Biochemist: The target is an acylphosphatase from Alphaproteobacteria, and its partner is a 74-residue minibinder.

Target sequence: MTQIDQTQKFIMRGRFGADSFIPWMDRHARKLGLEKRIITASPERIEMAVKGPPALIDAMEMACSLGPIDIWVEDIECLPLNAMPKSDEPVGH

Starting binder: SDKAFAAEARKLTKEVEALLAGLSGMPETQNGFKEILDHIVKKGREHAPGNPEMQRRTLKALRDLKAITKQVLQ

In silico complex, binder last:
């Protein structure tokens, strides 16, 4: 067991007019044992945090890139959720 | 083409199914990956005929699932 949990932010763009995308994502995340939290949601854009083993996060990203039958996901981007400045860097205001 | 897409999709689906059999010791992961595979196949069957972009996306998803399943098996 060498998997270490990661948290990635999924930024998805598309046409999300059917109310089935969020429950669909909930079902898949649960089946994979991933934690999921919606950050923002609109008819064209969803941001969510996904936490768990990296290989399972990759599987979730691949599923989301296609989306449910009635929804078209045009673009998906995955980023580290927390990028902390290093102690050597100036932290400006 | 539709014919080339269907042949490649069938091949990849069988390869992923064979790999999923190796996940019997991780039944929750196996079930989740199977559900994702079934979804990819259904969406491809409904949307890929006559749609080269959907054909490419479907094949990429199958290849990615195959690679991820192999990674989990190792």
């Amino acid at each position: 067991m060498t998997q270490i949990d990661q948290t990635q932010k999924f930024i998805m763009r598309g046409r999300f007019g059917a109310d089935s995308f969020i429950p669909w994502m909930d079902r898949h995340a649960r089946k994979l044992g991933l934690e999921k939290r919606i950050i923002t949601a609109s008819p064209e854009r969803i941001e969510m945090a996904v936490k768990g083993p990296p290989a399972l996060i990759d599987a979730m990203e691949m599923a989301c890139s296609l989306g449910p039958i009635d929804i078209w996901v045009e673009d998906i981007e995955c980023l580290p959720l927390n990028a902390m400045p290093k102690s050597d860097e100036p932290v400006g205001h | 083409s539709d014919k080339a897409f269907a042949a490649e999709a069938r091949k990849l689906t069988k390869e992923v199914e064979a790999l999923l059999a190796g996940l019997s010791g991780m039944p929750e992961t196996q079930n989740g990956f199977k559900e994702i595979l079934d979804h990819i196949v259904k969406k491809g069957r409904e949307h890929a005929p006559g749609n080269p972009e959907m054909q490419r996306r479907t094949l990429k998803a199958l290849r990615d699932l195959k690679a991820i399943t192999k990674q989990v098996l190792q």

What does the site look like?

Structural biologist: Every structure and binding outcome here is computed, and none is a laboratory measurement. The target's helices present a hydrophobic patch of L32, L56, A59, M62, A63 and L66, bordered by H28 and K31. Beside it, the target loop from G67 to V73 offers backbone groups for hydrogen bonding. The binder covers both with its second and third helices.

Biochemist: Should I expect the binder mutation K42->E to leave binding intact, or change it?

Structural biologist: Leave it intact, by prediction. K42, in helix 2, rests against target I69, whereas glutamate makes no lasting contact. That contact appears dispensable, and the parent sequence stays as it is.

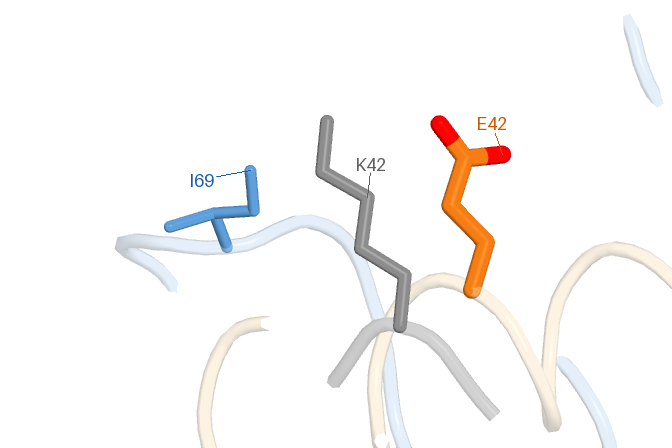
K42->E beside target I69, with the old side chain gray, the new one orange and target residues blue. In every panel, a dashed line is a polar contact in that particular model; the discussion ignores those that don't recur across predictions.

Biochemist: Does K43->T confer improved recognition of the target?

Structural biologist: No; predicted recognition is about the same, so K43 stays. Lysine hydrogen-bonds to the backbone of target L66, G67, P68 and I71, while the shorter threonine only touches L66. Binder contacts with target M62 also shift from I36 and I40 to D64 and I68. Why losing those bonds costs so little is unclear.

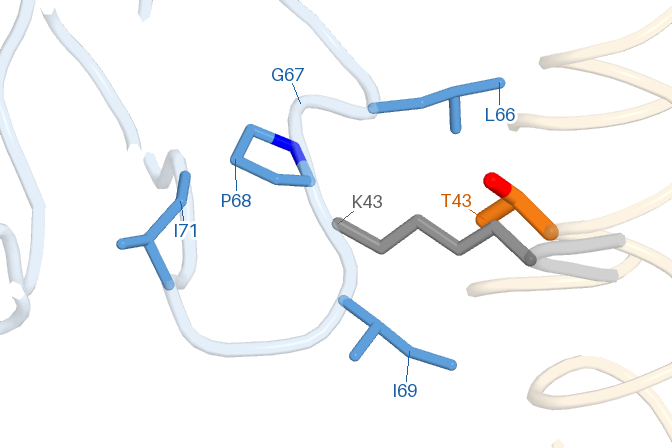
K43->T with target L66, G67, P68, I69 and I71.

Biochemist: Does the F33->Y variant represent an improvement in binding?

Structural biologist: No; modelled binding is neither better nor worse, and F33 remains. Phenylalanine, in helix 2, lies against target L32, L56 and A59. Tyrosine keeps the latter two, so an added hydroxyl seems tolerated.

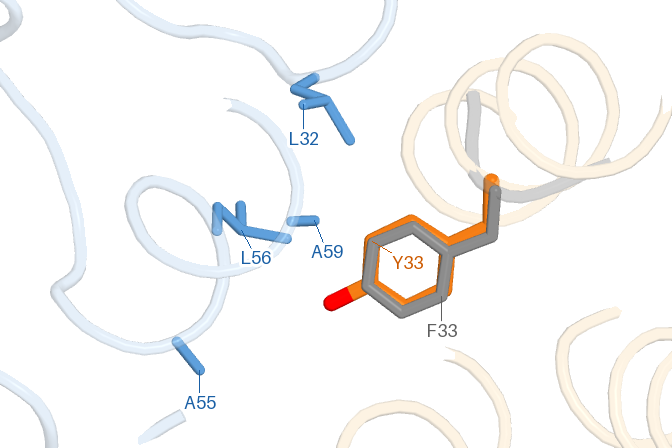
F33->Y with target L32, A55, L56 and A59.

Biochemist: Should I expect E35->A to change binding?

Structural biologist: Yes, much for the better in the prediction, and A35 enters the parent sequence. Both side chains touch target K31 from helix 2, and binder D64 replaces A61 against target M62. Those small changes hardly explain the gain. Alanine may help by favoring the helix, or by sparing a carboxylate the cost of shedding water.

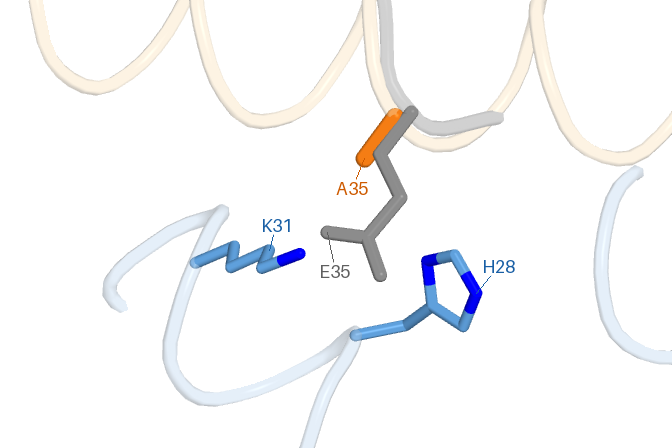
E35->A with target H28 and K31.

Biochemist: Does H47->N confer improved recognition?

Structural biologist: No; computed recognition is essentially unaffected, so H47 stays. Asparagine preserves histidine's hydrogen bond from helix 2 to the backbone of target I69, which may be enough here.

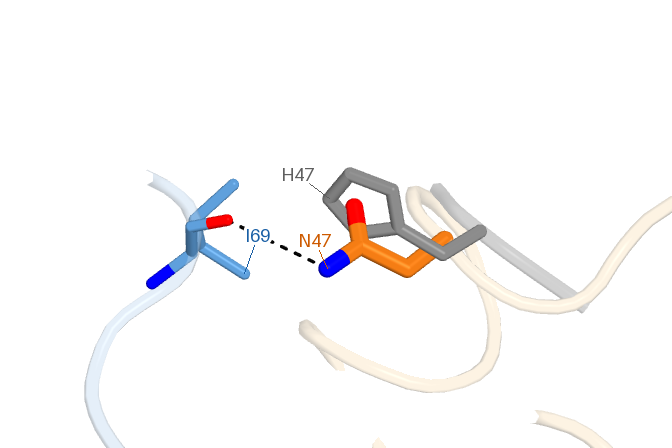
H47->N beside target I69.

Biochemist: Is the variant combining F33->V and L65->I an improvement?

Structural biologist: No, a predicted regression, and neither is kept. Valine only grazes target L32, where phenylalanine reached L32, L56 and A59. In helix 3, isoleucine retains leucine's contact with target M62. Lost packing could matter, but both new residues are also beta-branched, which helices tend to dislike, and their effects cannot be separated.

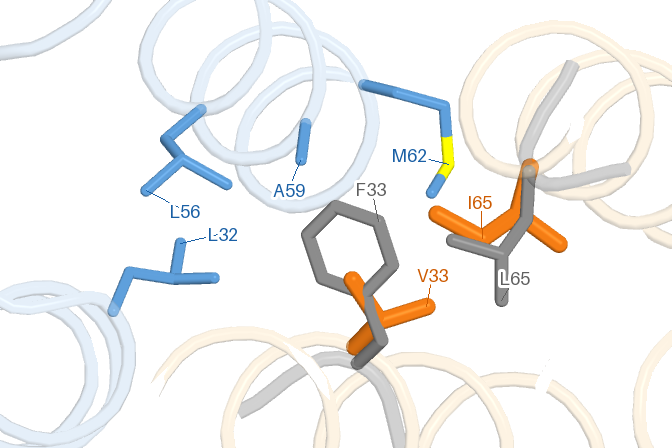
F33->V and L65->I with target L32, L56, A59 and M62.

Biochemist: Would D64->P leave binding intact, or change it?

Structural biologist: Change it, with far weaker binding expected, so D64 stays. Both residues touch target M62, but binder I36 and I40 lose their hold on it. Proline lacks the backbone hydrogen a helix needs, so it probably distorts helix 3.

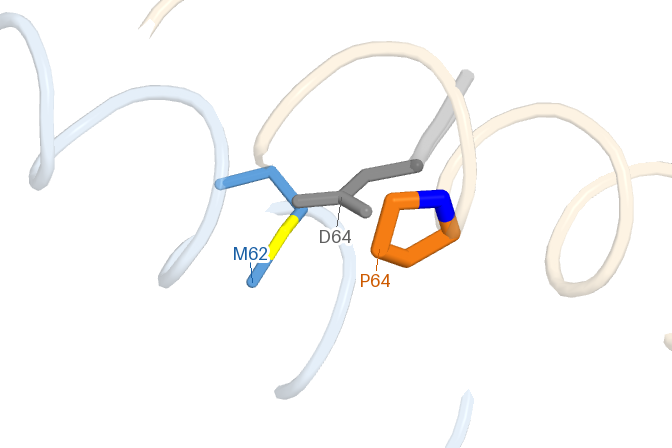
D64->P beside target M62.

Biochemist: Does I68->Y improve recognition of the target?

Structural biologist: No, predicted recognition worsens sharply, and I68 is retained. Isoleucine, in helix 3, fits against target D58 and A59. With tyrosine, the binder cannot be placed reliably. Perhaps the ring is too large for such a close approach between helices.

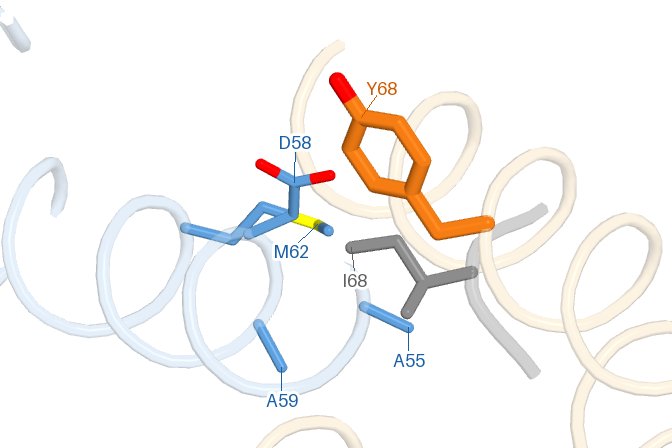
I68->Y with target A55, D58, A59 and M62.

Biochemist: Does the F33->L variant represent an improvement?

Structural biologist: Yes, a predicted improvement, and L33 joins A35 in the parent sequence. Leucine keeps the contact with target L32 but gives up L56 and A59, while binder Q71 gains one with target A55. A smaller hydrophobic side chain that suits a helix may let the binder settle more comfortably.

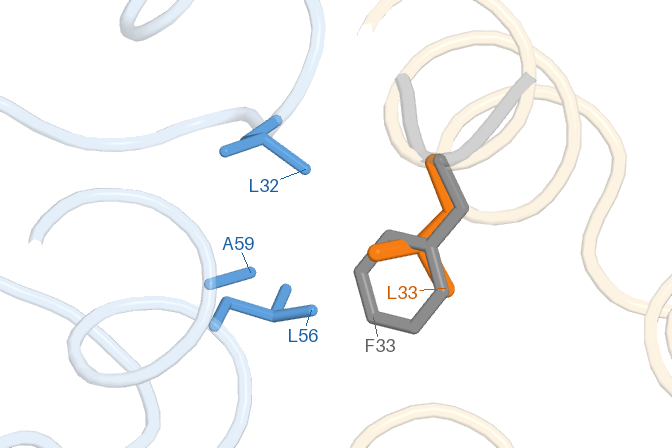
F33->L with target L32, L56 and A59.

Biochemist: On this parent sequence, should I expect H47->N to leave binding intact, or change it?

Structural biologist: Change it, for the worse in the model, so H47 stays. This time asparagine loses the backbone hydrogen bond and merely brushes target I69. The same mutation was neutral when that bond survived, suggesting that the bond matters and that asparagine's reach depends on the surrounding sequence.

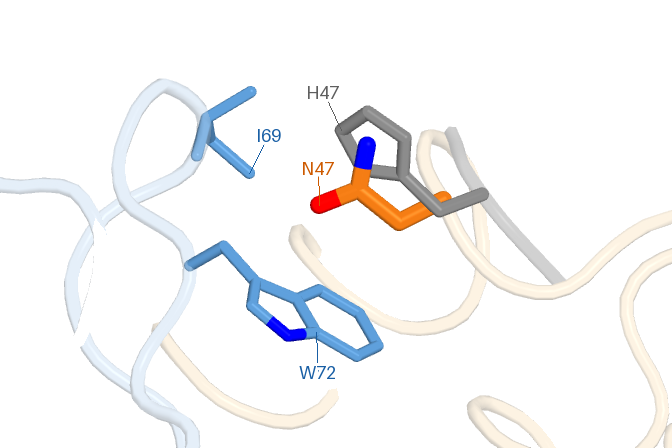
H47->N with target I69 and W72.

Biochemist: Do A35->P and K43->E together confer improved recognition?

Structural biologist: No, computed recognition is far worse, and both are dropped. Alanine lightly touched target H28 and K31, and lysine bonded to the target loop; the variant has no dependable bound arrangement. Proline could kink helix 2, and glutamate cannot donate hydrogen bonds to backbone carbonyls. Either or both could be responsible.

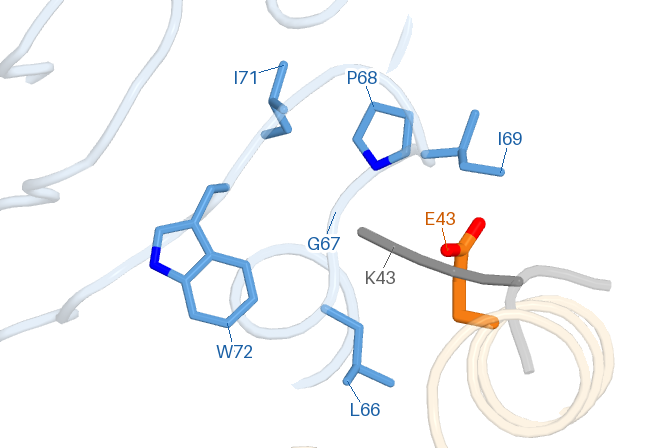
K43->E with target L66, G67, P68, I69, I71 and W72.

Biochemist: Is the L65->P variant an improvement in binding?

Structural biologist: No, a large predicted regression, so L65 stays. Proline still touches target M62, but binder H47 loses its bond to target I69, and binder Q71 leaves target A55. Changes so far apart suggest that a disturbed helix 3 shifts the whole interface.

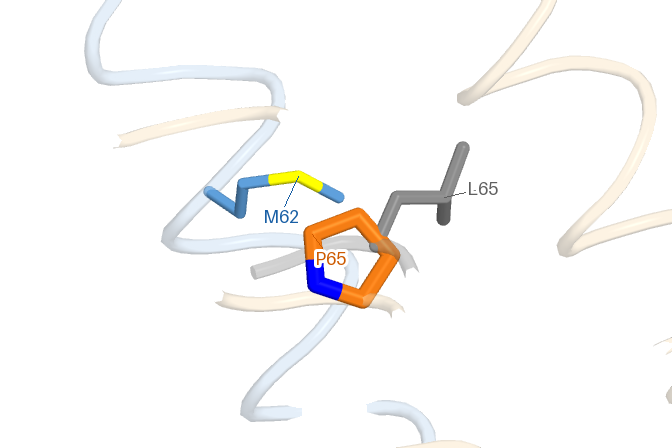
L65->P beside target M62.

Biochemist: Should I expect M26->R with L33->Q to alter binding?

Structural biologist: Yes, predicted binding becomes much worse, and neither is carried forward. M26, in a binder loop, scarcely reached target M1, while L33 sat against target L32. The variant's placement is too uncertain to assign contacts. A polar glutamine on the hydrophobic patch is a plausible cause, though arginine may contribute.

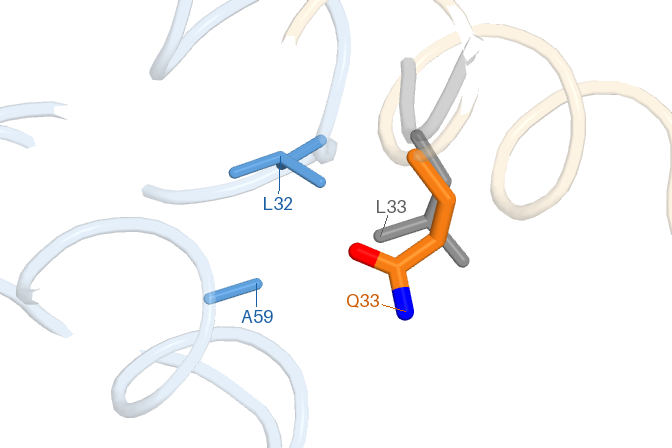
L33->Q with target L32 and A59.

Biochemist: Does D64->H confer improved recognition?

Structural biologist: No, modelled recognition worsens greatly, and D64 remains. In this parent sequence, aspartate only skims target M62. Histidine presses against that methionine, and binder I36 loses contact with it. The ring may crowd the area, but the contacts don't account for so large a loss.

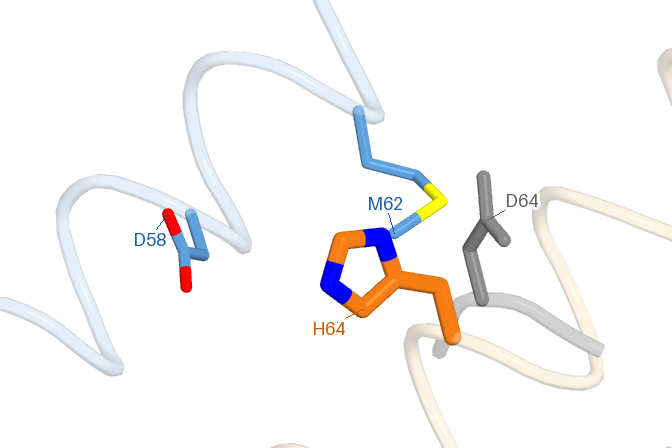
D64->H with target D58 and M62.

Biochemist: Does the variant with E28->K and E46->V represent an improvement?

Structural biologist: Yes, a computed improvement, and both helix 2 mutations enter the parent sequence. Lysine lies against target K31, which glutamate hardly reached, while valine loosens the old contact with target I69. Binder I36 also leaves target M62. Two neighboring lysines are not an obvious gain, so the contacts leave this unexplained, and neither mutation can take the credit alone.

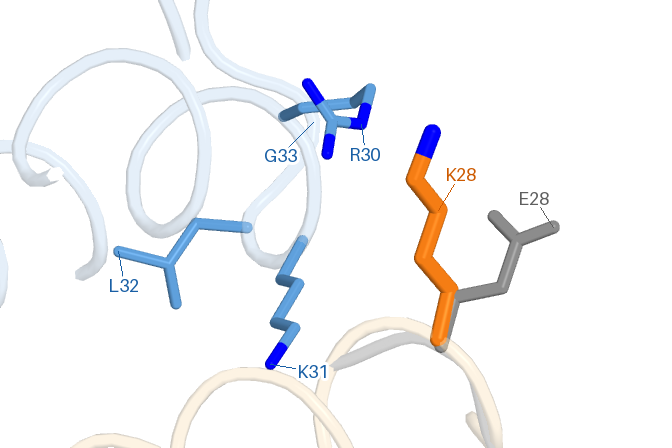
E28->K with target R30, K31, L32 and G33.

Biochemist: Would L33->F with I36->S leave binding intact, or change it?

Structural biologist: Change it, far for the worse by prediction, so the parent sequence stands. Phenylalanine regains target L56 and A59. In helix 2, serine trades isoleucine's packing against target L32, A59 and A63 for a hydrogen bond to target H28. That probably leaves the patch poorly covered, although the variant also undoes the favorable leucine.

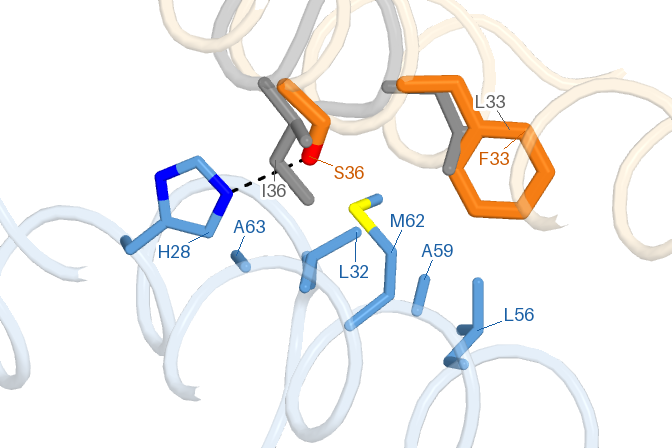
I36->S and L33->F with target H28, L32, L56, A59, M62 and A63.

Biochemist: Does L65->W improve recognition?

Structural biologist: No, expected recognition falls steeply, and L65 is kept. Tryptophan reaches target A59 as well as M62, but binder I36 loses the former and binder I40 the latter. The bulky ring seems to displace helix 2 from its contacts.

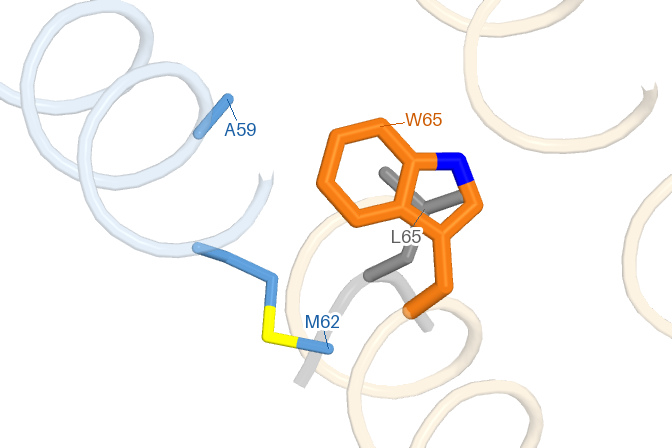
L65->W with target A59 and M62.

Biochemist: Does the L33->H variant represent an improvement?

Structural biologist: No, a severe regression in predicted binding, so L33 stays. Leucine nestled against target L32, whereas histidine yields no trustworthy complex. Since phenylalanine and tyrosine were both accommodated, the likelier problem is the polarity of histidine's ring rather than its size.

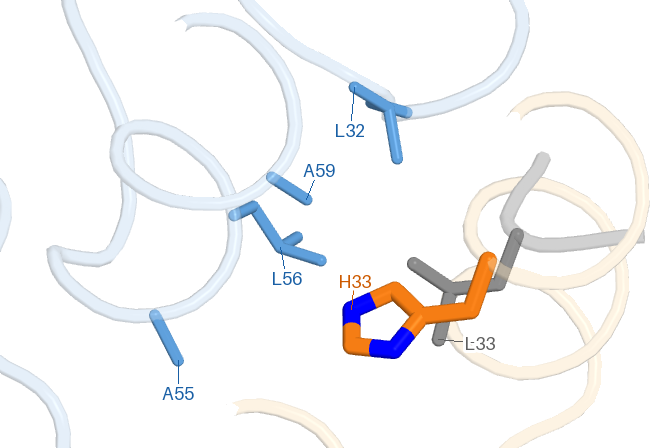
L33->H with target L32, A55, L56 and A59.

Biochemist: Should I expect I36->V to leave binding intact, or change it?

Structural biologist: Change it, for the worse as modelled, and I36 stays. Valine retains target L32 and A63 but loses A59, even as binder L33 picks up target L56. Isoleucine's extra carbon apparently helps fill the space over the target's small alanines.

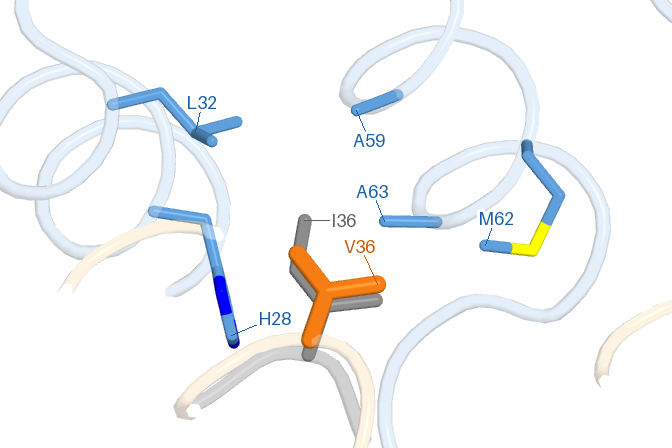
I36->V with target H28, L32, A59, M62 and A63.

Biochemist: Which sequence comes out best overall?

Structural biologist: The one carrying E28->K, F33->L, E35->A and E46->V. It is predicted to bind far better than the start, with a confidently modelled interface.

Final binder: SDKAFAAEARKLTKEVEALLAGLSGMPKTQNGLKAILDHIVKKGRVHAPGNPEMQRRTLKALRDLKAITKQVLQ

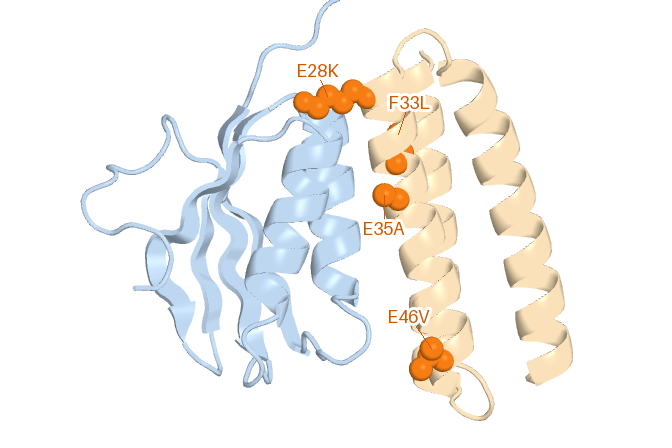
The final complex, with the target pale blue, the binder pale orange and side chains that differ from the start as orange spheres.

Biochemist: So what does this target want from a binder?

Structural biologist: The predictions favor medium-sized aliphatic side chains over the hydrophobic patch: binder L33 and I36 around target L32, binder I40 and L65 on target M62, and binder I36 and I68 against target A59. At the edge, they strongly prefer alanine to glutamate at binder position 35, and they support K28 and V46 as a pair.

Along the target loop, binder H39, K43, H47 and R57 supply hydrogen bonds to the backbone. Histidine is the safer choice at 47, although threonine is tolerated at 43. Binder H39, I40 and R57 are never varied, so their roles rest on contacts alone.

The predictions disfavor proline within the binder's helices, histidine at 33 or 64, a shorter side chain at 36, and bulky rings at 65 or 68.